# A nanobody against a helical face of S-adenosylmethionine tRNA ribosyltransferase

This site on bacterial S-adenosylmethionine tRNA ribosyltransferase poses a problem of mixed chemistry. A helix exposes methionine, valine, alanine and leucine beside a rim of glutamate, arginine and lysine, so a binder has to cover an apolar surface while accommodating nearby charges. All structures and binding outcomes here are computed predictions, not measurements.

Target sequence: MGTLEDMVIAACVLEMARERGPGKTLCPSEVARRLDPEDWEPLMPRVRLAAAKLAAERKVRVTQQGVEVDPLLVSGPFRIGVVAAE

Starting nanobody: QVQLQESGGGLVQAGGSLTLSCAVSGLTFSRYNMGWFRQAPGKEREFVAAIDRIGDTTYYTDSVKGRFTISRDNAKNTVFLQMNSLKPEDTAVYYCAAFRILRRPGPDGSGVEFYWGQGTQVTVSS

Co-folded model of the target and the binder:
């Protein structure tokens, strides 16, 4: 059994964004709870970082109040969604 | 039963190349993310590379970016690791892994299911 790795967290962010589908979003706590519902809060900084890295690679879209933001530069809650097709 | 069988390891000079393969049976391959991990003597196992279920997204640890390429062939139930510009610090046992994000946590409370191969030795001499 392996340790929960950062790339597993990133895979979860991406899969959950895809499950949610276009035009819908999820928050980082939903990812953390999916991975470890009994001890999810310590995962939050790692989930936020994974979302930021995926957004920098244009694999997900991170928004606040519907506006795309850089999650490393903003404070407060943000949403994660798929990158819109056309 | 699930089997992950690595091959392609061996001894190579620094600067050389190897291709690792992992043949997978006993699971629905297209439902699993695939990865490579490695463990050097006296060290903990570390992540090397991963590729998502459909092959659209790849992940690499920083020390291998630009040198290693992960790929998969879902028709052949096989994942590959192309290793170029090998360095002595790449010496390790390389493990293939299959994992998926569970819809509900498993019996151990984890949201992730993992299967592991037996490992193949890669030795890079200077």
């Amino acid at each position: 059994m392996g340790t929960l790795e950062d790339m597993v967290i990133a895979a979860c962010v991406l899969e959950m964004a895809r499950e949610r589908g276009p035009g819908k979003t999820l928050c980082p706590s939903e990812v953390a709870r999916r991975l470890d519902p009994e001890d999810w809060e310590p995962l939050m900084p790692r989930v936020r970082l994974a979302a930021a890295k995926l957004a920098a690679e244009r694999k997900v879209r991170v928004t606040q109040q519907g506006v795309e933001v850089d999650p490393l530069l903003v404070s407060g809650p943000f949403r994660i969604g798929v990158v819109a097709a056309e | 039963q699930v089997q992950l069988q690595e091959s392609g390891g061996g001894l190579v000079q620094a600067g050389g190349s190897l291709t690792l393969s992992c043949a997978v049976s006993g699971l629905t391959f297209s439902r699993y993310n695939m990865g490579w991990f490695r463990q050097a003597p006296g060290k903990e196992r570390e992540f090397v590379a991963a590729i998502d279920r459909i092959g659209d997204t790849t992940y690499y640890t920083d020390s291998v970016k630009g040198r290693f390429t992960i790929s998969r062939d879902n028709a052949k139930n096989t994942v590959f690791l192309q290793m170029n510009s090998l360095k002595p610090e790449d010496t390790a046992v390389y493990y293939c892994a299959a994992f998926r994000i569970l819809r509900r946590p498993g019996p151990d409370g984890s949201g992730v299911e993992f299967y592991w191969g037996q490992g193949t030795q890669v030795t890079v001499s200077s």

Numbering runs sequentially along each chain and follows no antibody scheme.

## The CDR2 edge and the CDR3 loop

Round 1 changes the binder by R53K and I54A. The predicted hold on the target is about the same. Before and after, these CDR2 positions only graze target E15 and R18, respectively. Keeping one charge and trimming a marginal contact probably alters little. The starting design stays.

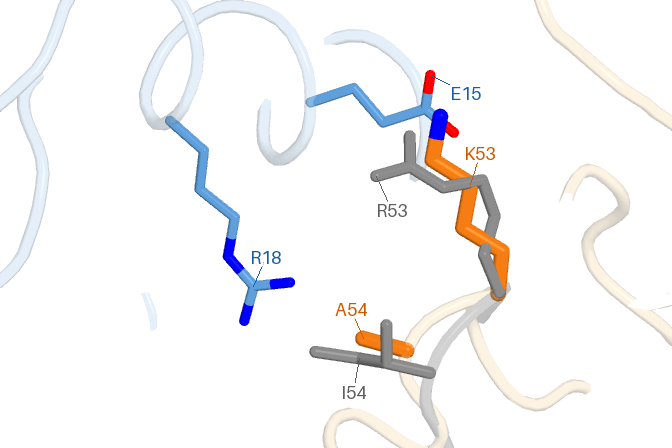
R53K and I54A near target E15 and R18, with old side chains in gray, new ones in orange and target residues in blue. Dashes in these pictures mark polar contacts in a single prediction; the text follows the consensus of the predictions, so the two can differ.

Round 2 is G111L, and the computed call is far worse. The backbone of binder G111, in CDR3, hydrogen-bonds to that of target L35. With leucine, no reliable binding arrangement emerges, so there are no new contacts to inspect. The loop's shape may be sensitive to this position.

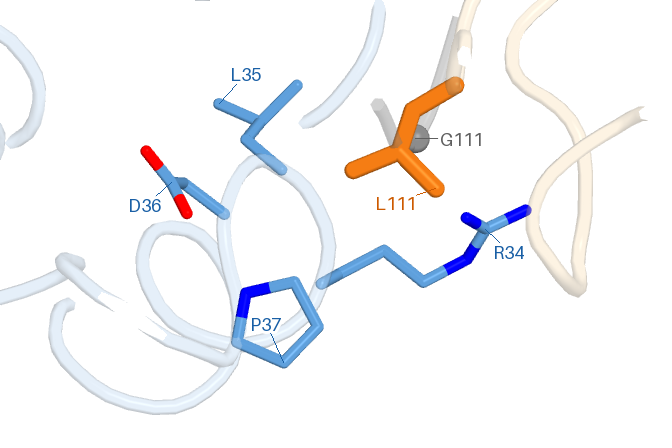
G111L beside target R34, L35, D36 and P37.

In round 3, introducing D52T, I101Q and G111S sharply decreases predicted affinity. Originally, binder D52 forms a salt bridge with target R18, binder I101 rests against target C12, E15 and R34, and binder G111 bonds to target L35. The variant cannot be placed with confidence. Lost charge, lost apolar packing or an altered loop could each contribute.

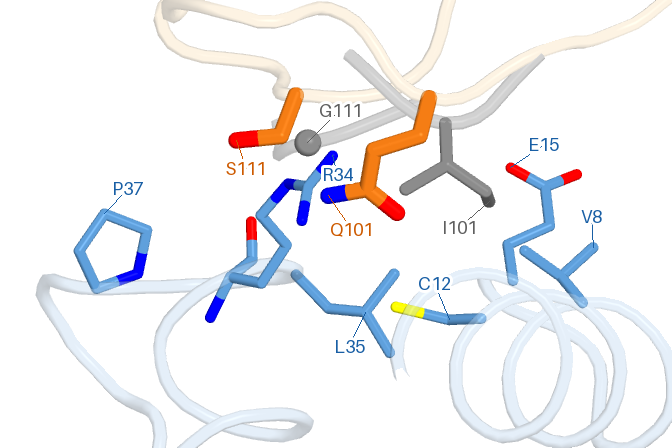
I101Q and G111S, laid onto the earlier design's pose, near target C12, E15, R34 and L35.

Round 4 makes the change G111Y. The modelled hold is far looser. As with leucine, a design with a backbone bond to target L35 gives way to one with no dependable placement. A large, projecting side chain seems to suit this spot poorly, and the starting design remains the best so far.

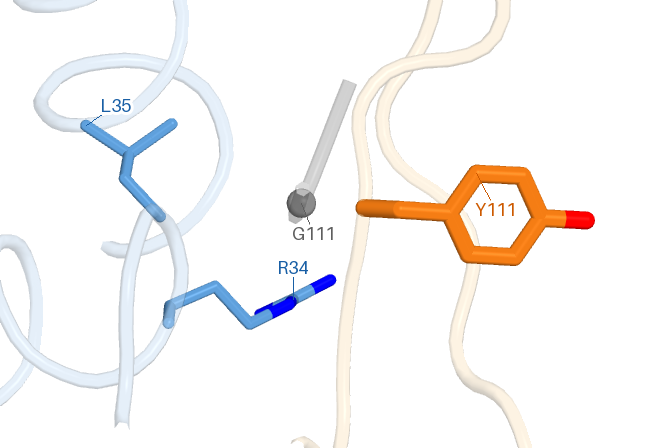
G111Y, laid onto the earlier design's pose, beside target R34 and L35.

## The apolar helix face

Round 5 combines T57I, Y59W and G111P, and the predicted call is better. In CDR2, I57 keeps threonine's contacts with target L14 and K59 and adds L54. Binder W59 covers target M7 and A10 as tyrosine does, and also reaches A11. Small alanines plausibly leave room for a broad ring to lie against the helix.

Binder P111 trades the backbone bond to target L35 for packing against it, and its ring may steady the loop. Elsewhere, binder I54 and I101 gain contact with target R18 and A11, respectively, while binder N33 loses its hydrogen bond to target E15. No mutation can be credited alone, and all three carry forward.

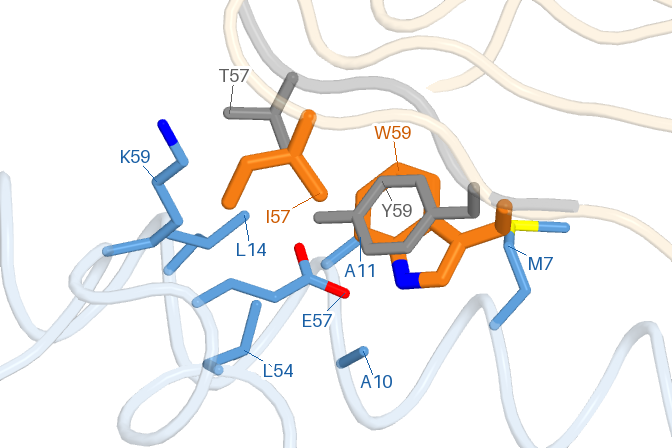
Y59W and T57I among target M7, A10, A11, L14, L54 and K59.

In round 6, introducing F99W into CDR3 greatly lowers expected affinity. Binder F99 lies against target M7, and tryptophan adds V8. However, binder I101 loses target A11, and binder P105 loses target P37. The larger ring may push the rest of the loop out of position.

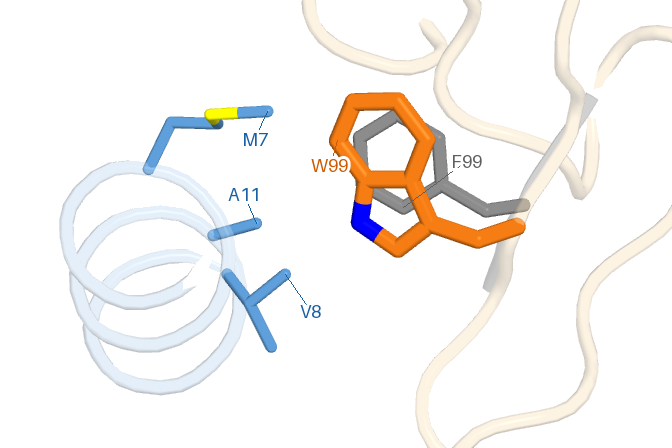
F99W against target M7, V8 and A11.

Round 7 changes CDR2 by A50G. The predicted hold is looser. The alanine methyl group sits against target M7, which glycine hardly reaches. Binder F37 and F99 gain contact with target E5 and A11, respectively, while binder I101 loses A11. Removing the methyl may leave a gap or loosen the backbone, and A50 stays.

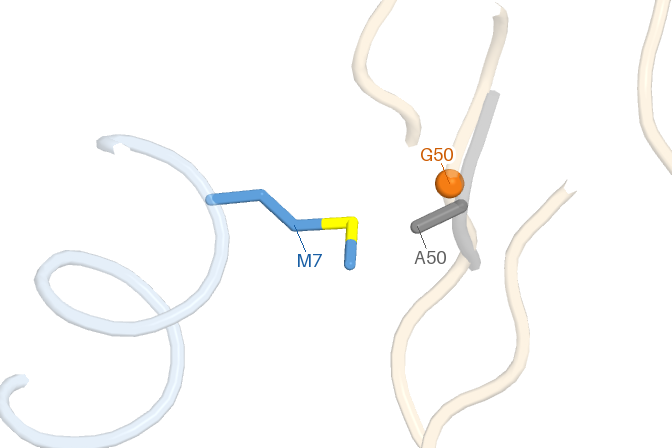
A50G beside target M7.

## The charged rim

Round 8 brings D56S, I57L and R103E, and the computed call is far worse. Binder D56 gives up its salt bridge to target K59, with serine instead making a hydrogen bond to target R18 and a backbone one to K59. Binder L57 keeps isoleucine's partners.

In CDR3, R103 pairs with target E19 and holds target R34 through packing and a backbone hydrogen bond, whereas glutamate only brushes R34. Losing both charge pairs is a likely cause, though the mutations are not separated.

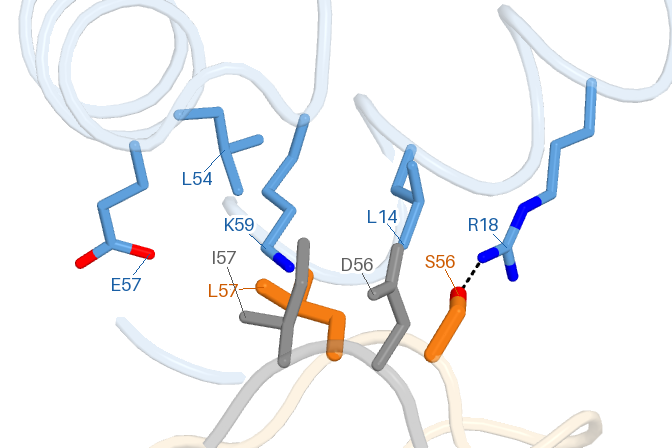
I57L and D56S near target L14, R18, L54, E57 and K59.

In round 9, introducing N33Q into CDR1 decreases predicted affinity. Asparagine makes only glancing contact with target A11, and the longer glutamine skims both A11 and E15. These contacts do not explain the loss.

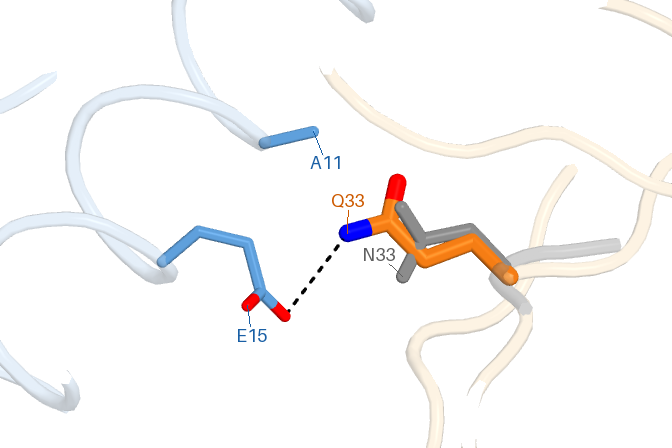
N33Q near target A11 and E15.

Round 10 makes the changes I54Y and R103N. The modelled hold is looser. Binder Y54 keeps target R18 and adds L14. Binder N103 hydrogen-bonds to target R34 but lacks arginine's salt bridge to E19. The bridges from binder R53 to target E15 and binder D56 to target K59 also disappear, although R53 no longer crowds the like charge of target R18. The lost pairs may outweigh the added packing, and round 5 remains the best design so far.

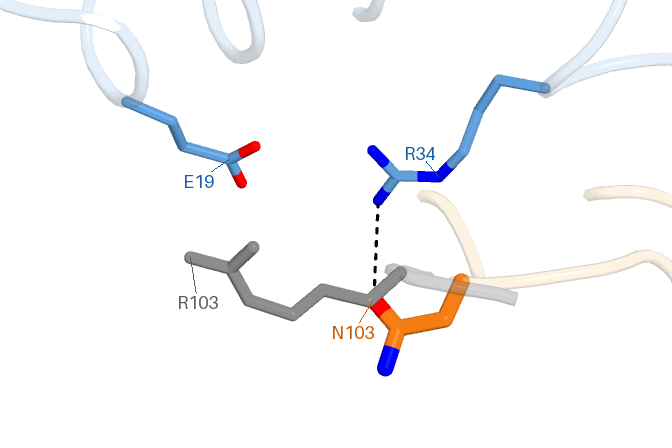
R103N beside target E19 and R34.

## Aromatic contacts along the helix

Round 11 is F114W, and the predicted call is better. Near the end of CDR3, phenylalanine scarcely reaches target L4 and V8, while tryptophan settles against V8. Binder I101 loses target A11. The larger ring probably fills space that phenylalanine leaves open, unlike at binder position 99, where phenylalanine is already packed. W114 carries forward.

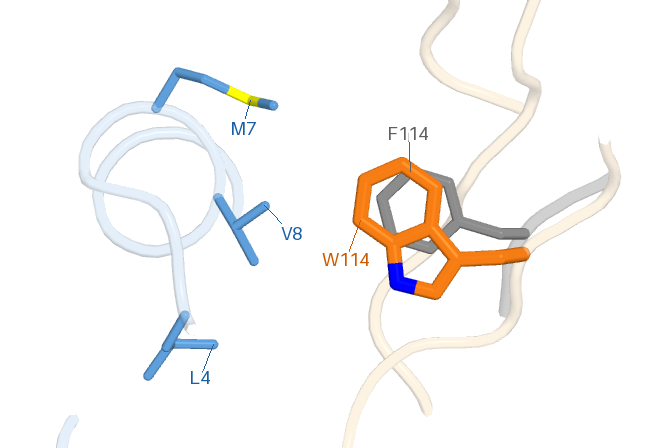
F114W near target L4, M7 and V8.

In round 12, introducing W59Y and I101V greatly decreases computed affinity. Binder W59 here spans target M7, A10, A11 and L14, but tyrosine covers only M7 and A10. Shortening binder I101 keeps target C12 and loses R34. The salt bridge from binder D56 to target K59 also goes. Both mutations shrink the packing surface, and either could drive the decline.

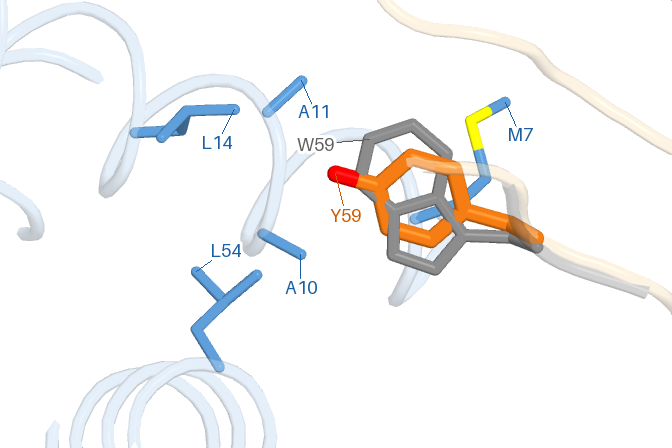
W59Y among target M7, A10, A11, L14 and L54.

## The loops across rim and helix

Round 13 changes CDR2 by D56E. The predicted hold is neither clearly tighter nor looser. In the best design so far, aspartate forms salt bridges with target R18 and K59. Glutamate keeps the R18 bridge and meets K59 through a backbone hydrogen bond, while target L14 exchanges binder W59 for D52. The retained charge may make this an even trade, and D56 stays.

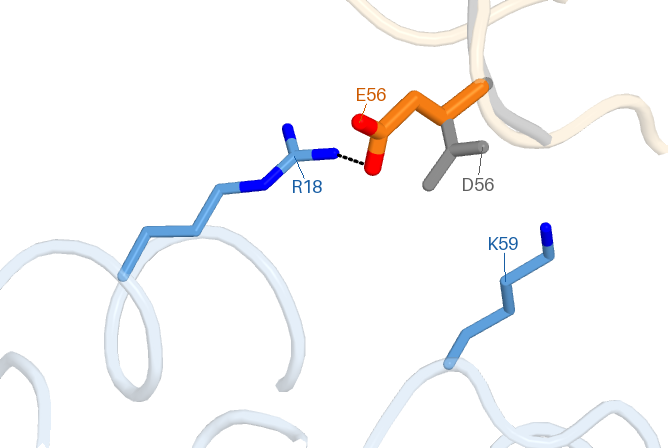
D56E beside target R18 and K59.

Round 14 pairs R31S with I57T, and the computed call is better. Binder position 31, in CDR1, has no lasting target contact with either residue. Restoring binder T57 keeps target L14 and releases K59. Binder D56 gains a backbone hydrogen bond to that lysine, and binder F99 gains target A11.

A smaller, more polar residue may suit this border, or removing the arginine may act indirectly. The contacts cannot settle which matters, and both mutations carry forward.

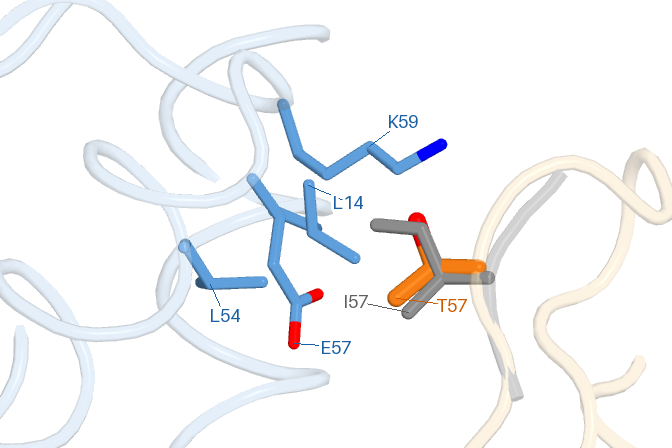
I57T near target L14, L54, E57 and K59.

In round 15, introducing I54F and F99W steeply lowers predicted affinity. Binder position 54 still rests on target R18, while binder W99 keeps target M7 and V8 but loses A11. Salt bridges from binder D52 to target R18 and binder D56 to target K59 vanish, although D56 picks up R18 and binder P105 gains target P37. Round 6 makes W99 the likelier cause, without clearing F54.

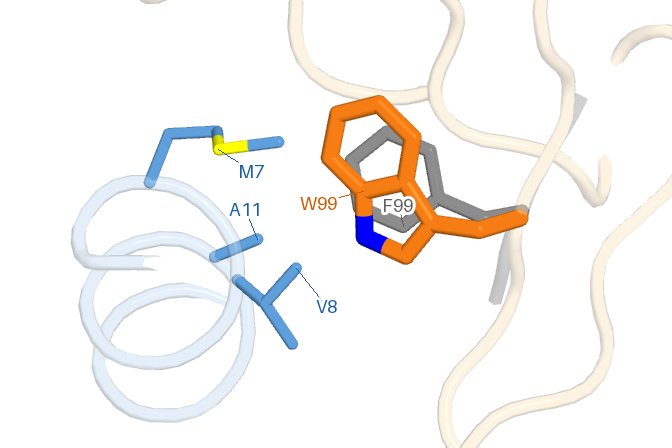
F99W beside target M7, V8 and A11.

Round 16 makes the changes D56Y, F99V and L102S. The expected hold is far looser. Beforehand, binder D56 pairs with target K59, binder F99 covers target M7, V8 and A11, and binder L102 makes a backbone hydrogen bond to target R34. The variant has no trustworthy placement. Removing a charge and a central ring together may be too costly, but individual effects are unknown.

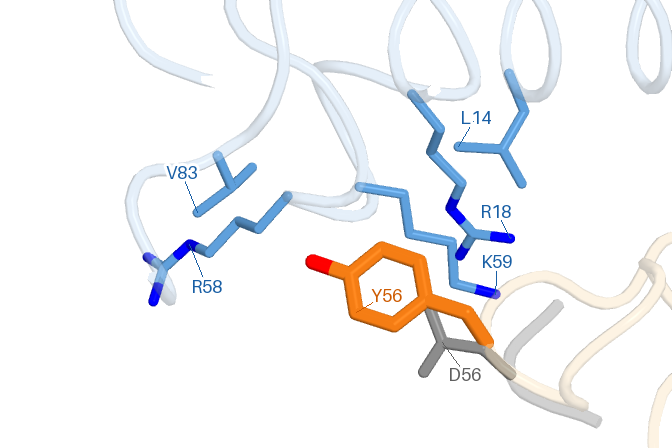
D56Y near target L14, R18, R58, K59 and V83.

## The whole interface

The best design overall comes from round 14 and is predicted to bind far better than the start, with a confidently modelled interface. It carries R31S, Y59W, G111P and F114W, with position 57 back at threonine.

Final nanobody: QVQLQESGGGLVQAGGSLTLSCAVSGLTFSSYNMGWFRQAPGKEREFVAAIDRIGDTTWYTDSVKGRFTISRDNAKNTVFLQMNSLKPEDTAVYYCAAFRILRRPGPDGSPVEWYWGQGTQVTVSS

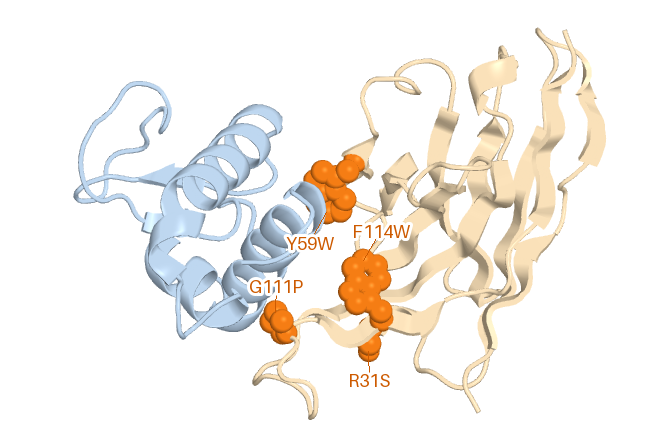
The final complex, with the target in pale blue, the binder in pale orange and side chains that differ from the start as orange spheres.

The predictions favor a fitted apolar cover over target M7, V8, A10, A11 and L14. On the binder, this means tryptophan at 59 and 114 and phenylalanine at 99, supported by F37, F47, A50 and T57. Binder I101 supplies branched apolar packing around target C12 and R34, and compact P111 meets target L35. Among the retained mutations, only F114W shows its benefit alone.

At the rim, the predictions favor complementary charges: acidic binder D52 and D56 facing target R18 and K59, and basic binder R53 facing target E15. They also favor keeping binder R103, though it is only replaced alongside other mutations. They disfavor leucine or tyrosine at binder position 111, tryptophan at 99, glycine at 50, glutamine at 33, and combinations that shrink the apolar cover or strip away salt bridges.